Side-chain replacements in a minibinder against a cyanobacterial HEAT repeat protein

The target is a HEAT repeat domain-containing protein from Cyanophyceae.

Target sequence: MSENSLQTIFRKIKEGMASTEWLRYEVDSNALVKALKEAPTDHARIILCDVLGWRHEKRAVPIIINMLENDSFKVRSSAADALAKIGDPTSGNALLHRLELPEPKISVRRMLLAALGAVDCQEAIPLLIEYLQNPDPSQRGSAAWSLGEMRATEALQKLENALRSERSQYPRERMIEAIRKIKE

Starting binder sequence: MSKKISKKIFEYLYDNFDGYEIRMFLFILNKTKSLEEAFKYLEREKEAGALDEEEVKAYLEAYKIYEESK

Co-folded model of the target and the binder:
Amino acid sequence: MSENSLQTIFRKIKEGMASTEWLRYEVDSNALVKALKEAPTDHARIILCDVLGWRHEKRAVPIIINMLENDSFKVRSSAADALAKIGDPTSGNALLHRLELPEPKISVRRMLLAALGAVDCQEAIPLLIEYLQNPDPSQRGSAAWSLGEMRATEALQKLENALRSERSQYPRERMIEAIRKIKE
Amino acid sequence: MSKKISKKIFEYLYDNFDGYEIRMFLFILNKTKSLEEAFKYLEREKEAGALDEEEVKAYLEAYKIYEESK
């Protein structure tokens, strides 16, 4: 039974968007988790991560954590996005650890920064404060957003200092909103 | 969002984008009526610091493929 289900899942994934709706609504969560574990391609990993994130499936968290170090940066980013959507605090240490390793893709770093806030990783606050000074404005913005989401009161003075010198609109707006959330 | 996604653009998205980028692309499709509108929107986001030039090029390429596959 489950082997036939996996074959059907992987075939439908190759068929496109119709398989995404079927995966979201018709396939049992146990089958989806098994399919992710046994995924034959990065294409399948990306789709299954997206579906399991959409379902907030906490049982997928250990498998998705392992995917944070996949050779494909698209898989790494999809894993971080799925963990953020699941929102399980138990993924916080893995997300933080991955961000402390070399990550050449800005899109992956940006997603990891946002995911730390989404899972309420309090241990990440010192690193997020450092990212307020990052040369890349999108990473400054993601760090600010996460500090606001976590209501990181200890970051308030650093956010206010960063805002005074911030010239890019995106991180500036994120810093303003973060300060507002912390003070409310 | 009511815009249809062909198999061609769907496969392109999942071969080249992560899950966040796919959601952002679909948002751009829903927000804009043309490649010209998408270009203007993406250039404003780049100037704001939300995206870099490489990301703008990637979204525009996907948009062109979407229009070709309609």

All structures and outcomes here are computational, so each verdict rests on a prediction rather than an assay.

Variant 1 changes the starting design, the first baseline, by E to M at position 11, G to H at 19 and E to Q at 55. Binder E11 grazes target K14, the G19 backbone hydrogen-bonds to target S78, and E55 forms a salt bridge with target R110. Predicted binding is judged far worse, and no reliable complex emerges. Crowding by histidine or loss of the charge pair could be responsible.

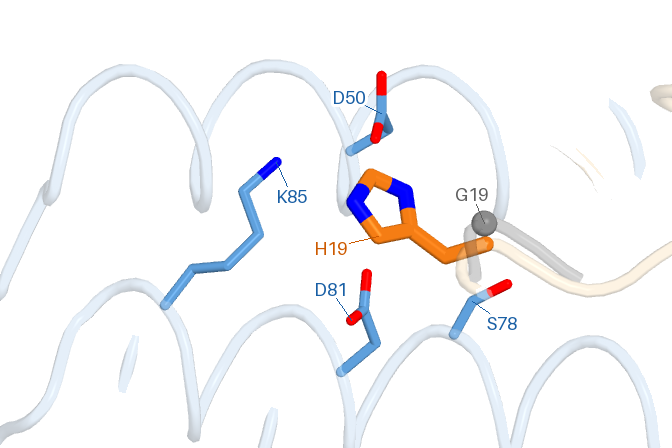
G to H at 19, overlaid on the baseline pose near target D50, S78, D81 and K85, with the old side chain gray, the new one orange and target residues blue. In every panel, a dashed line is a polar contact in that particular model; only those that persist from model to model count as bonds in the text.

Variant 2 makes E to N at position 11, beside target K14, and G to S at 19, which bonds to target S78. The predicted interaction benefits greatly, and this becomes the baseline. Binder S19 keeps the backbone bond, rests against target D50 and hydrogen-bonds to target D81. Binder N11 lightly contacts target G16 and H43, and D15 gains a hydrogen bond to H43. A small hydroxyl plausibly suits this acidic spot, although either replacement may contribute.

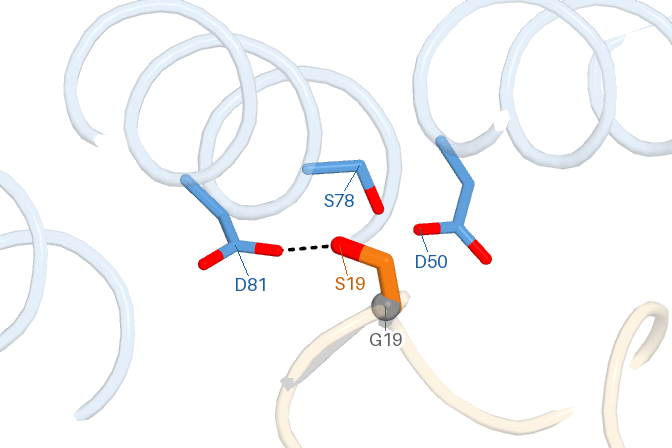
G to S at 19, with target D50, S78 and D81.

Variant 3 combines D to G at position 18, E to D at 21 and D to T at 52. Binder D18 lies against target K74 and hydrogen-bonds to target S77, E21 now only brushes K74, and D52 has no stable partner. With these changes, predicted recognition deteriorates sharply. The binder cannot be placed reliably, so contacts offer no explanation.

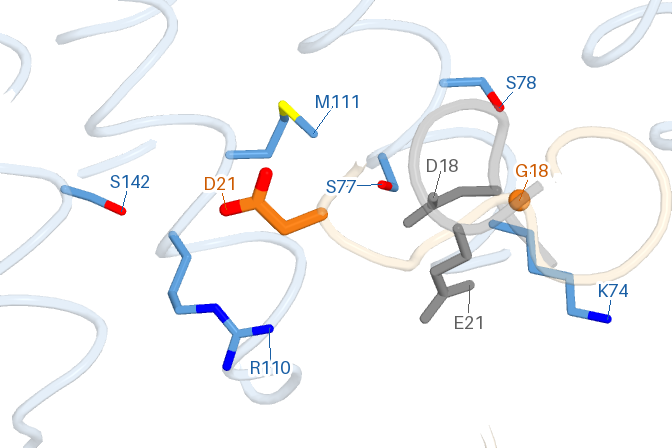
D to G at 18 and E to D at 21, with target K74, S77, S78 and R110.

Variant 4 repeats D to G at position 18, by target K74 and S77, and D to T at 52, adding F to K at 27 in the second helix. Neither F27 nor D52 steadily contacts the target. Binding is expected to be stronger than the baseline's, and all three replacements carry forward. Binder G18 skims target I46, K74 and S78, T52 settles against target I106, and K27 makes no contact. Threonine's methyl group may suit the nonpolar isoleucine. The comparison casts suspicion on shortening E21 in variant 3, though K27 also differs.

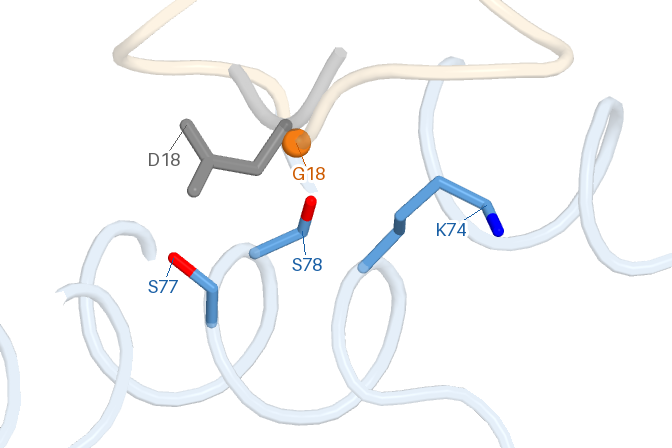
D to G at 18, with target K74, S77 and S78.

Variant 5 makes Y to S at position 14, T to Y at 52 and E to G at 55. Binder Y14 covers target H43, I46 and I47, T52 meets target I106, and E55 pairs with target R110. Predicted binding is judged much worse, with no dependable arrangement of the chains. Losing an aromatic contact, adding bulk in the loop and removing a salt bridge are all possible causes.

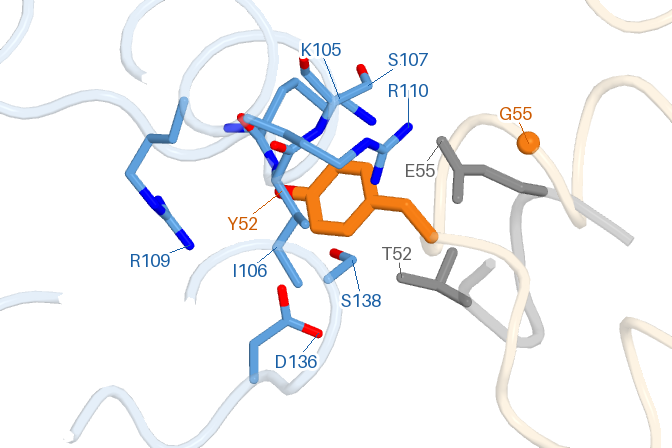
T to Y at 52 and E to G at 55, overlaid on the baseline pose near target I106 and R110.

Variant 6 makes N to L at position 16 and A to D at 50. Binder N16 brushes target F73 and K74, while A50, in a loop, sits against target Y170. The predicted interaction suffers heavily, and the binding geometry is uncertain. A carboxylate may be costly to bury against the tyrosine ring, but the leucine cannot be excluded.

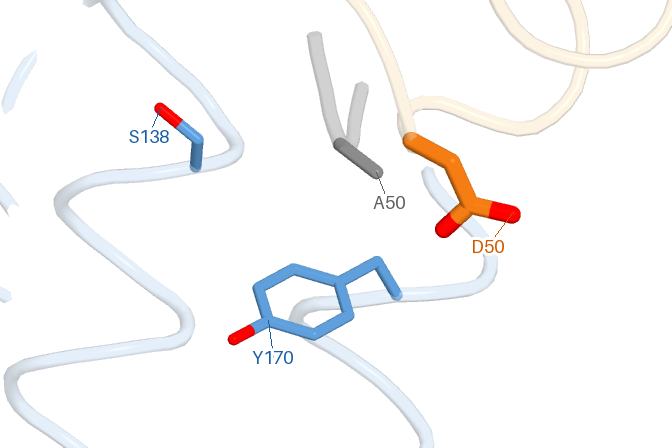
A to D at 50, with target S138 and Y170.

Variant 7 makes S to T at position 19, E to Q at 21 and E to P at 55. Binder S19 engages target D50, S78 and D81, E21 skims target S77 and S107, and E55 pairs with target R110. Recognition is predicted to deteriorate greatly, and no trustworthy complex results. Threonine may crowd the serine's site, and proline can disturb the fourth helix. All three variants that remove E55 fare badly, though each carries other changes.

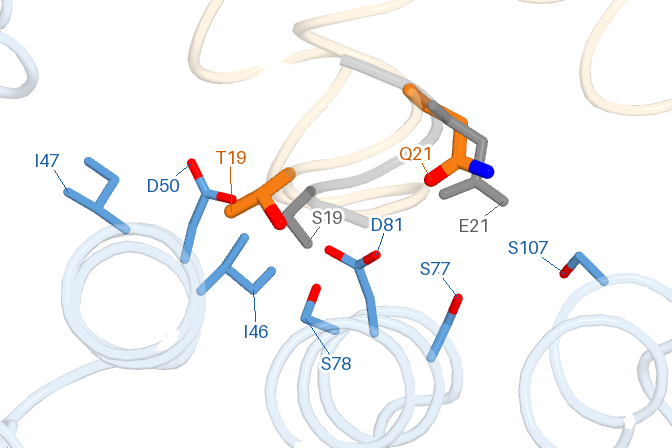
S to T at 19 and E to Q at 21, overlaid on the baseline pose near target D50, S77, S78 and D81.

Variant 8 makes M to V at position 24 and R to K at 44, in the second and third helices, where neither residue steadily touches the target. Binding is expected to be about on par with the baseline's, and the replacements are not kept. The new residues also stay clear of the target, which probably explains the tolerance, although binder K7 gains contact with target G16.

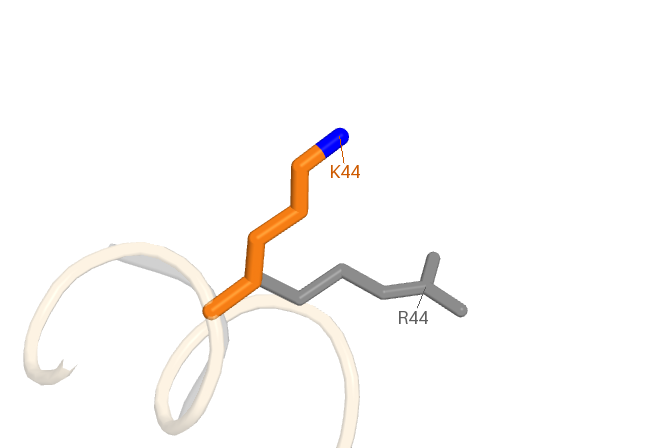
R to K at 44, with no target residue close enough to draw.

Variant 9 makes S to E at position 2, near the amino terminus, and I to V at 28, in the second helix. Neither original residue has a stable target contact. Predicted binding is judged better, and this becomes the baseline. The new residues remain off the interface, but the first helix shifts its contacts: binder K7 gains target G16 and M17, F10 trades target G16 for A18, and Y14 loses target H43. The benefit appears indirect, and the contacts do not reveal its cause.

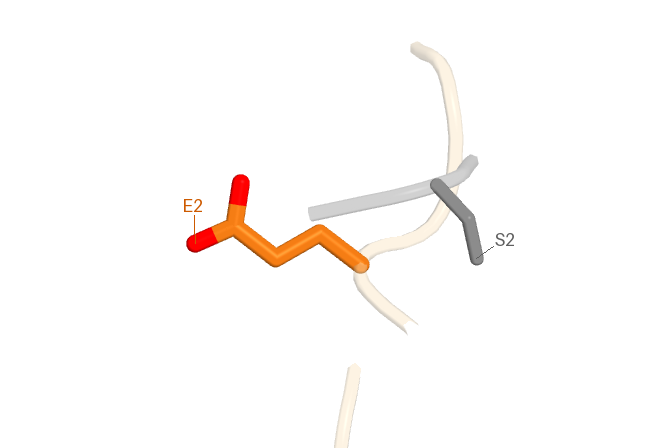
S to E at 2, with no target residue close enough to draw.

Variant 10 makes E to Q at position 21 and R to K at 23. Binder E21 grazes target S77, S107 and R110. Binder R23 forms salt bridges with target D50 and D81, near the like-charged target K85. The predicted interaction suffers greatly. Q21 hydrogen-bonds to S77, but K23 pairs only with D81 and remains near K85, while binder K7 and F10 lose some contacts with target residues 17 to 19. Arginine's broad charged group probably spans both aspartates better than lysine can, and neutralizing E21 may add to the cost.

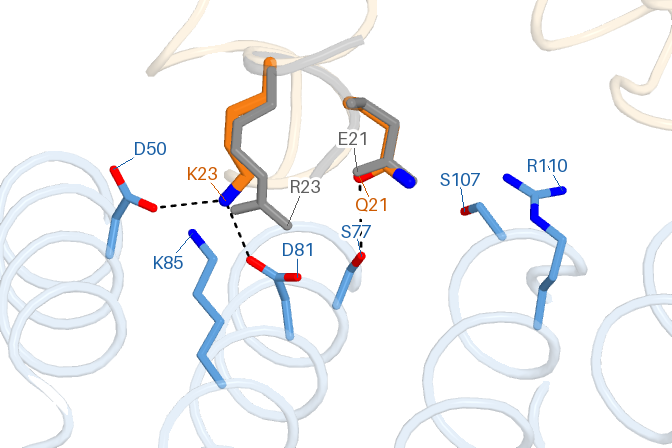
R to K at 23 and E to Q at 21, with target D50, S77, D81 and K85.

Variant 11 makes F to L at position 17 and E to V at 21. Binder F17 lightly contacts target I46 and K74, and E21 skims target S77, S107 and R110. Predicted recognition deteriorates markedly. L17 only brushes K74, V21 loses steady contact, and binder K7 and F10 again loosen their hold on target residues 17 to 19. Every variant altering E21 fares badly, including the one with aspartate, so both length and charge may matter, although no variant isolates this position.

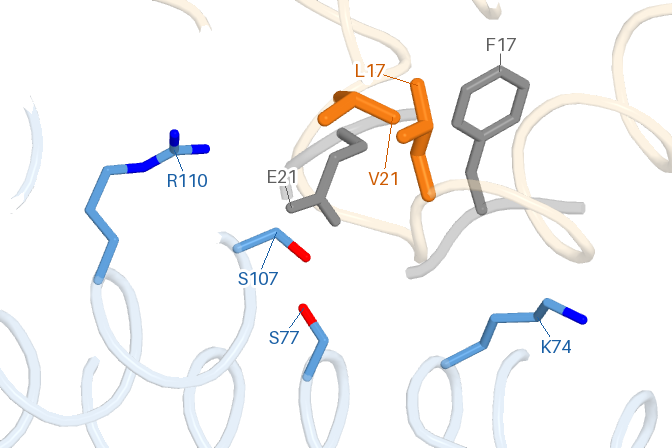
F to L at 17 and E to V at 21, with target K74, S77, S107 and R110.

Variant 12 makes S to I at position 6, F to M at 10 and F to Y at 17. Binder S6 grazes target M17 and A18, and F17 grazes target I46 and K74. Binder F10 lies across the target loop from M17 to T20 and against I47. Binding is expected to be far weaker than the baseline's, and the model finds no convincing placement. Losing the broad ring at 10 is a plausible cause, though the other replacements may share the blame.

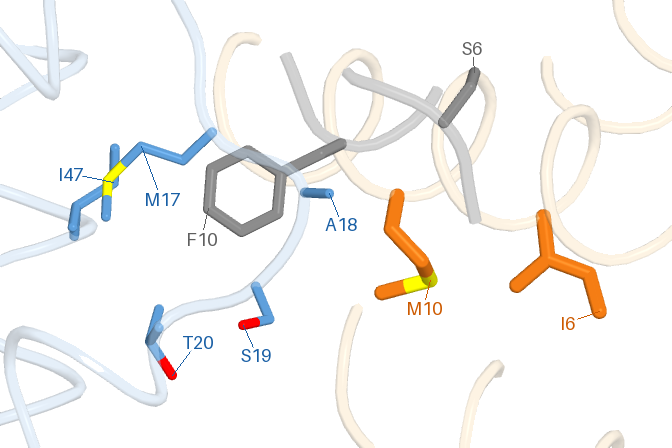
F to M at 10 and S to I at 6, overlaid on the baseline pose near target M17, A18, S19, T20 and I47.

Variant 13 makes N to Y at position 11 and Y to M at 14. Binder N11 rests on target H43, while Y14 covers target I46 and I47 and hydrogen-bonds to target D50. Predicted binding is judged far worse. Y11 keeps H43 and bonds to the backbone of target K14. M14 contacts H43 and both isoleucines but lacks the bond to D50, and binder K7 and F10 lose some contacts with the target loop. Nonpolar contact alone may not substitute for tyrosine's ring and hydroxyl.

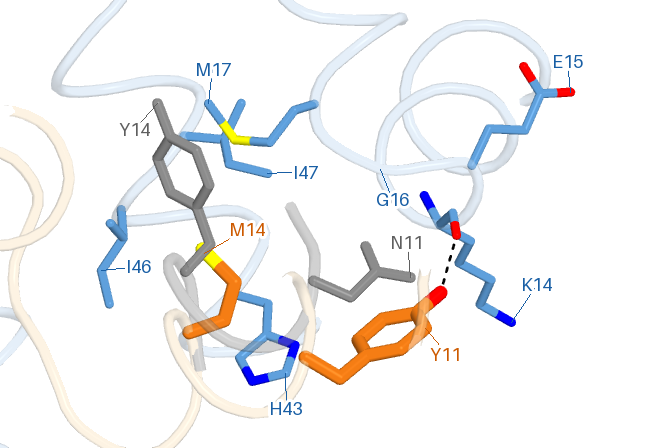
Y to M at 14 and N to Y at 11, with target K14, H43, I46 and I47.

Variant 14 makes K to Y at position 7, Y to R at 14 and Y to I at 20. Binder K7 lies along target G16 to A18, Y14 engages target I46, I47 and D50, and Y20 rests against target D81 and M111. The predicted interaction suffers severely. Y7 has no steady contact, R14 reaches only target H43, and I20 keeps M111 but exchanges D81 for target S77. Binder F10 also loses target A18 to T20. A charged side chain likely suits the two isoleucines poorly, though all three sites change together.

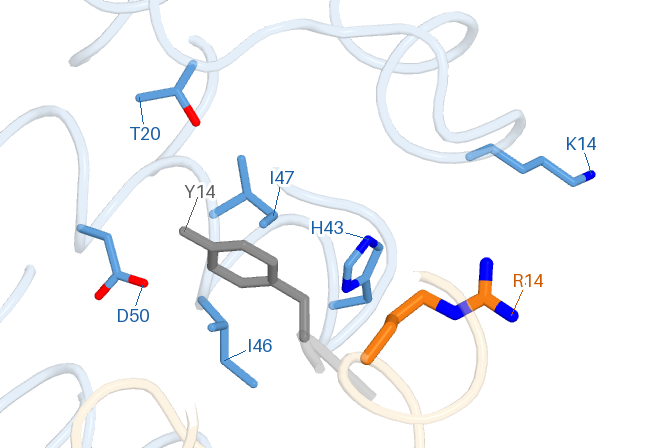
Y to R at 14, with target H43, I46, I47 and D50.

Variant 15 makes K to Y at position 7, F to D at 10 and Y to F at 14. Binder K7 and F10 line the target loop spanning G16 to T20, and Y14 meets target I46, I47 and D50. Predicted recognition deteriorates, though less than in variant 14. Y7 only brushes target K14, while D10 contacts target G16 and M17 and bonds to the M17 backbone. F14 keeps both isoleucines and adds target G16, M17 and H43, without the bond to D50. Binder I22 and L26 gain target M17, but N11 and D15 lose H43. Keeping a ring at 14, together with the new contacts around M17, may limit the damage.

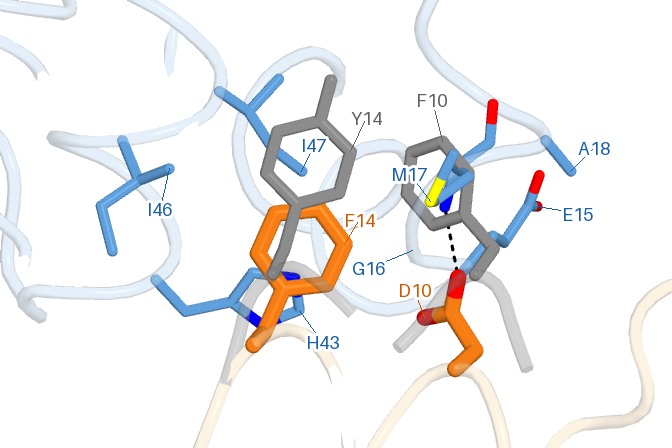
Y to F at 14 and F to D at 10, with target G16, M17, H43, I46 and I47.

The best design overall is variant 9, predicted to bind far better than the start, with a confidently modelled interface. It carries S to E at 2, E to N at 11, D to G at 18, G to S at 19, F to K at 27, I to V at 28 and D to T at 52.

Final binder sequence: MEKKISKKIFNYLYDNFGSYEIRMFLKVLNKTKSLEEAFKYLEREKEAGALTEEEVKAYLEAYKIYEESK

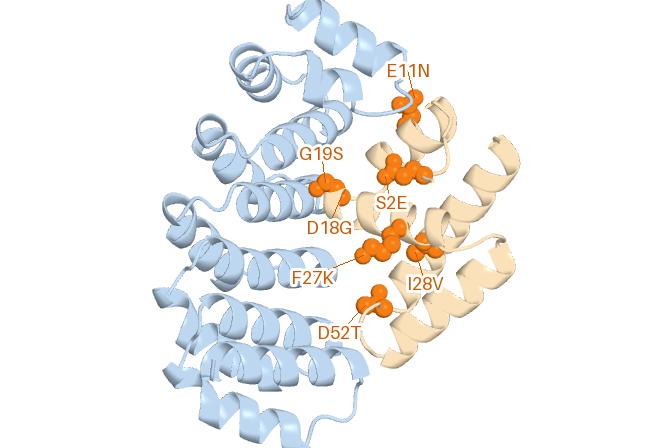
The final complex, with the target pale blue, the binder pale orange and side chains differing from the start as orange spheres.

The predictions favor aromatic residues on the binder's first helix: F10 against the target's M17 to T20 loop and I47, and Y14 over target I46 and I47 with its hydroxyl reaching D50. Binder K7 lines the same loop, and N11 and D15 meet target H43. In the second helix they favor a small hydroxyl at 19 for target D81, tyrosine at 20 against target M111, arginine at 23 bridging target D50 and D81, and glutamate at 21 despite its slight contacts.

Farther along, the favored design has backbone bonds from binder A48 and G49 to target Q169, Y170 and S138, alanine at 50 against Y170, threonine at 52 against target I106, and glutamate at 55 paired with target R110. The predictions argue against removing the rings at 10 and 14, enlarging 19 beyond serine, placing a charge at 50, or replacing E21, R23 or E55. Because every variant combines replacements, these preferences for individual positions remain inferences.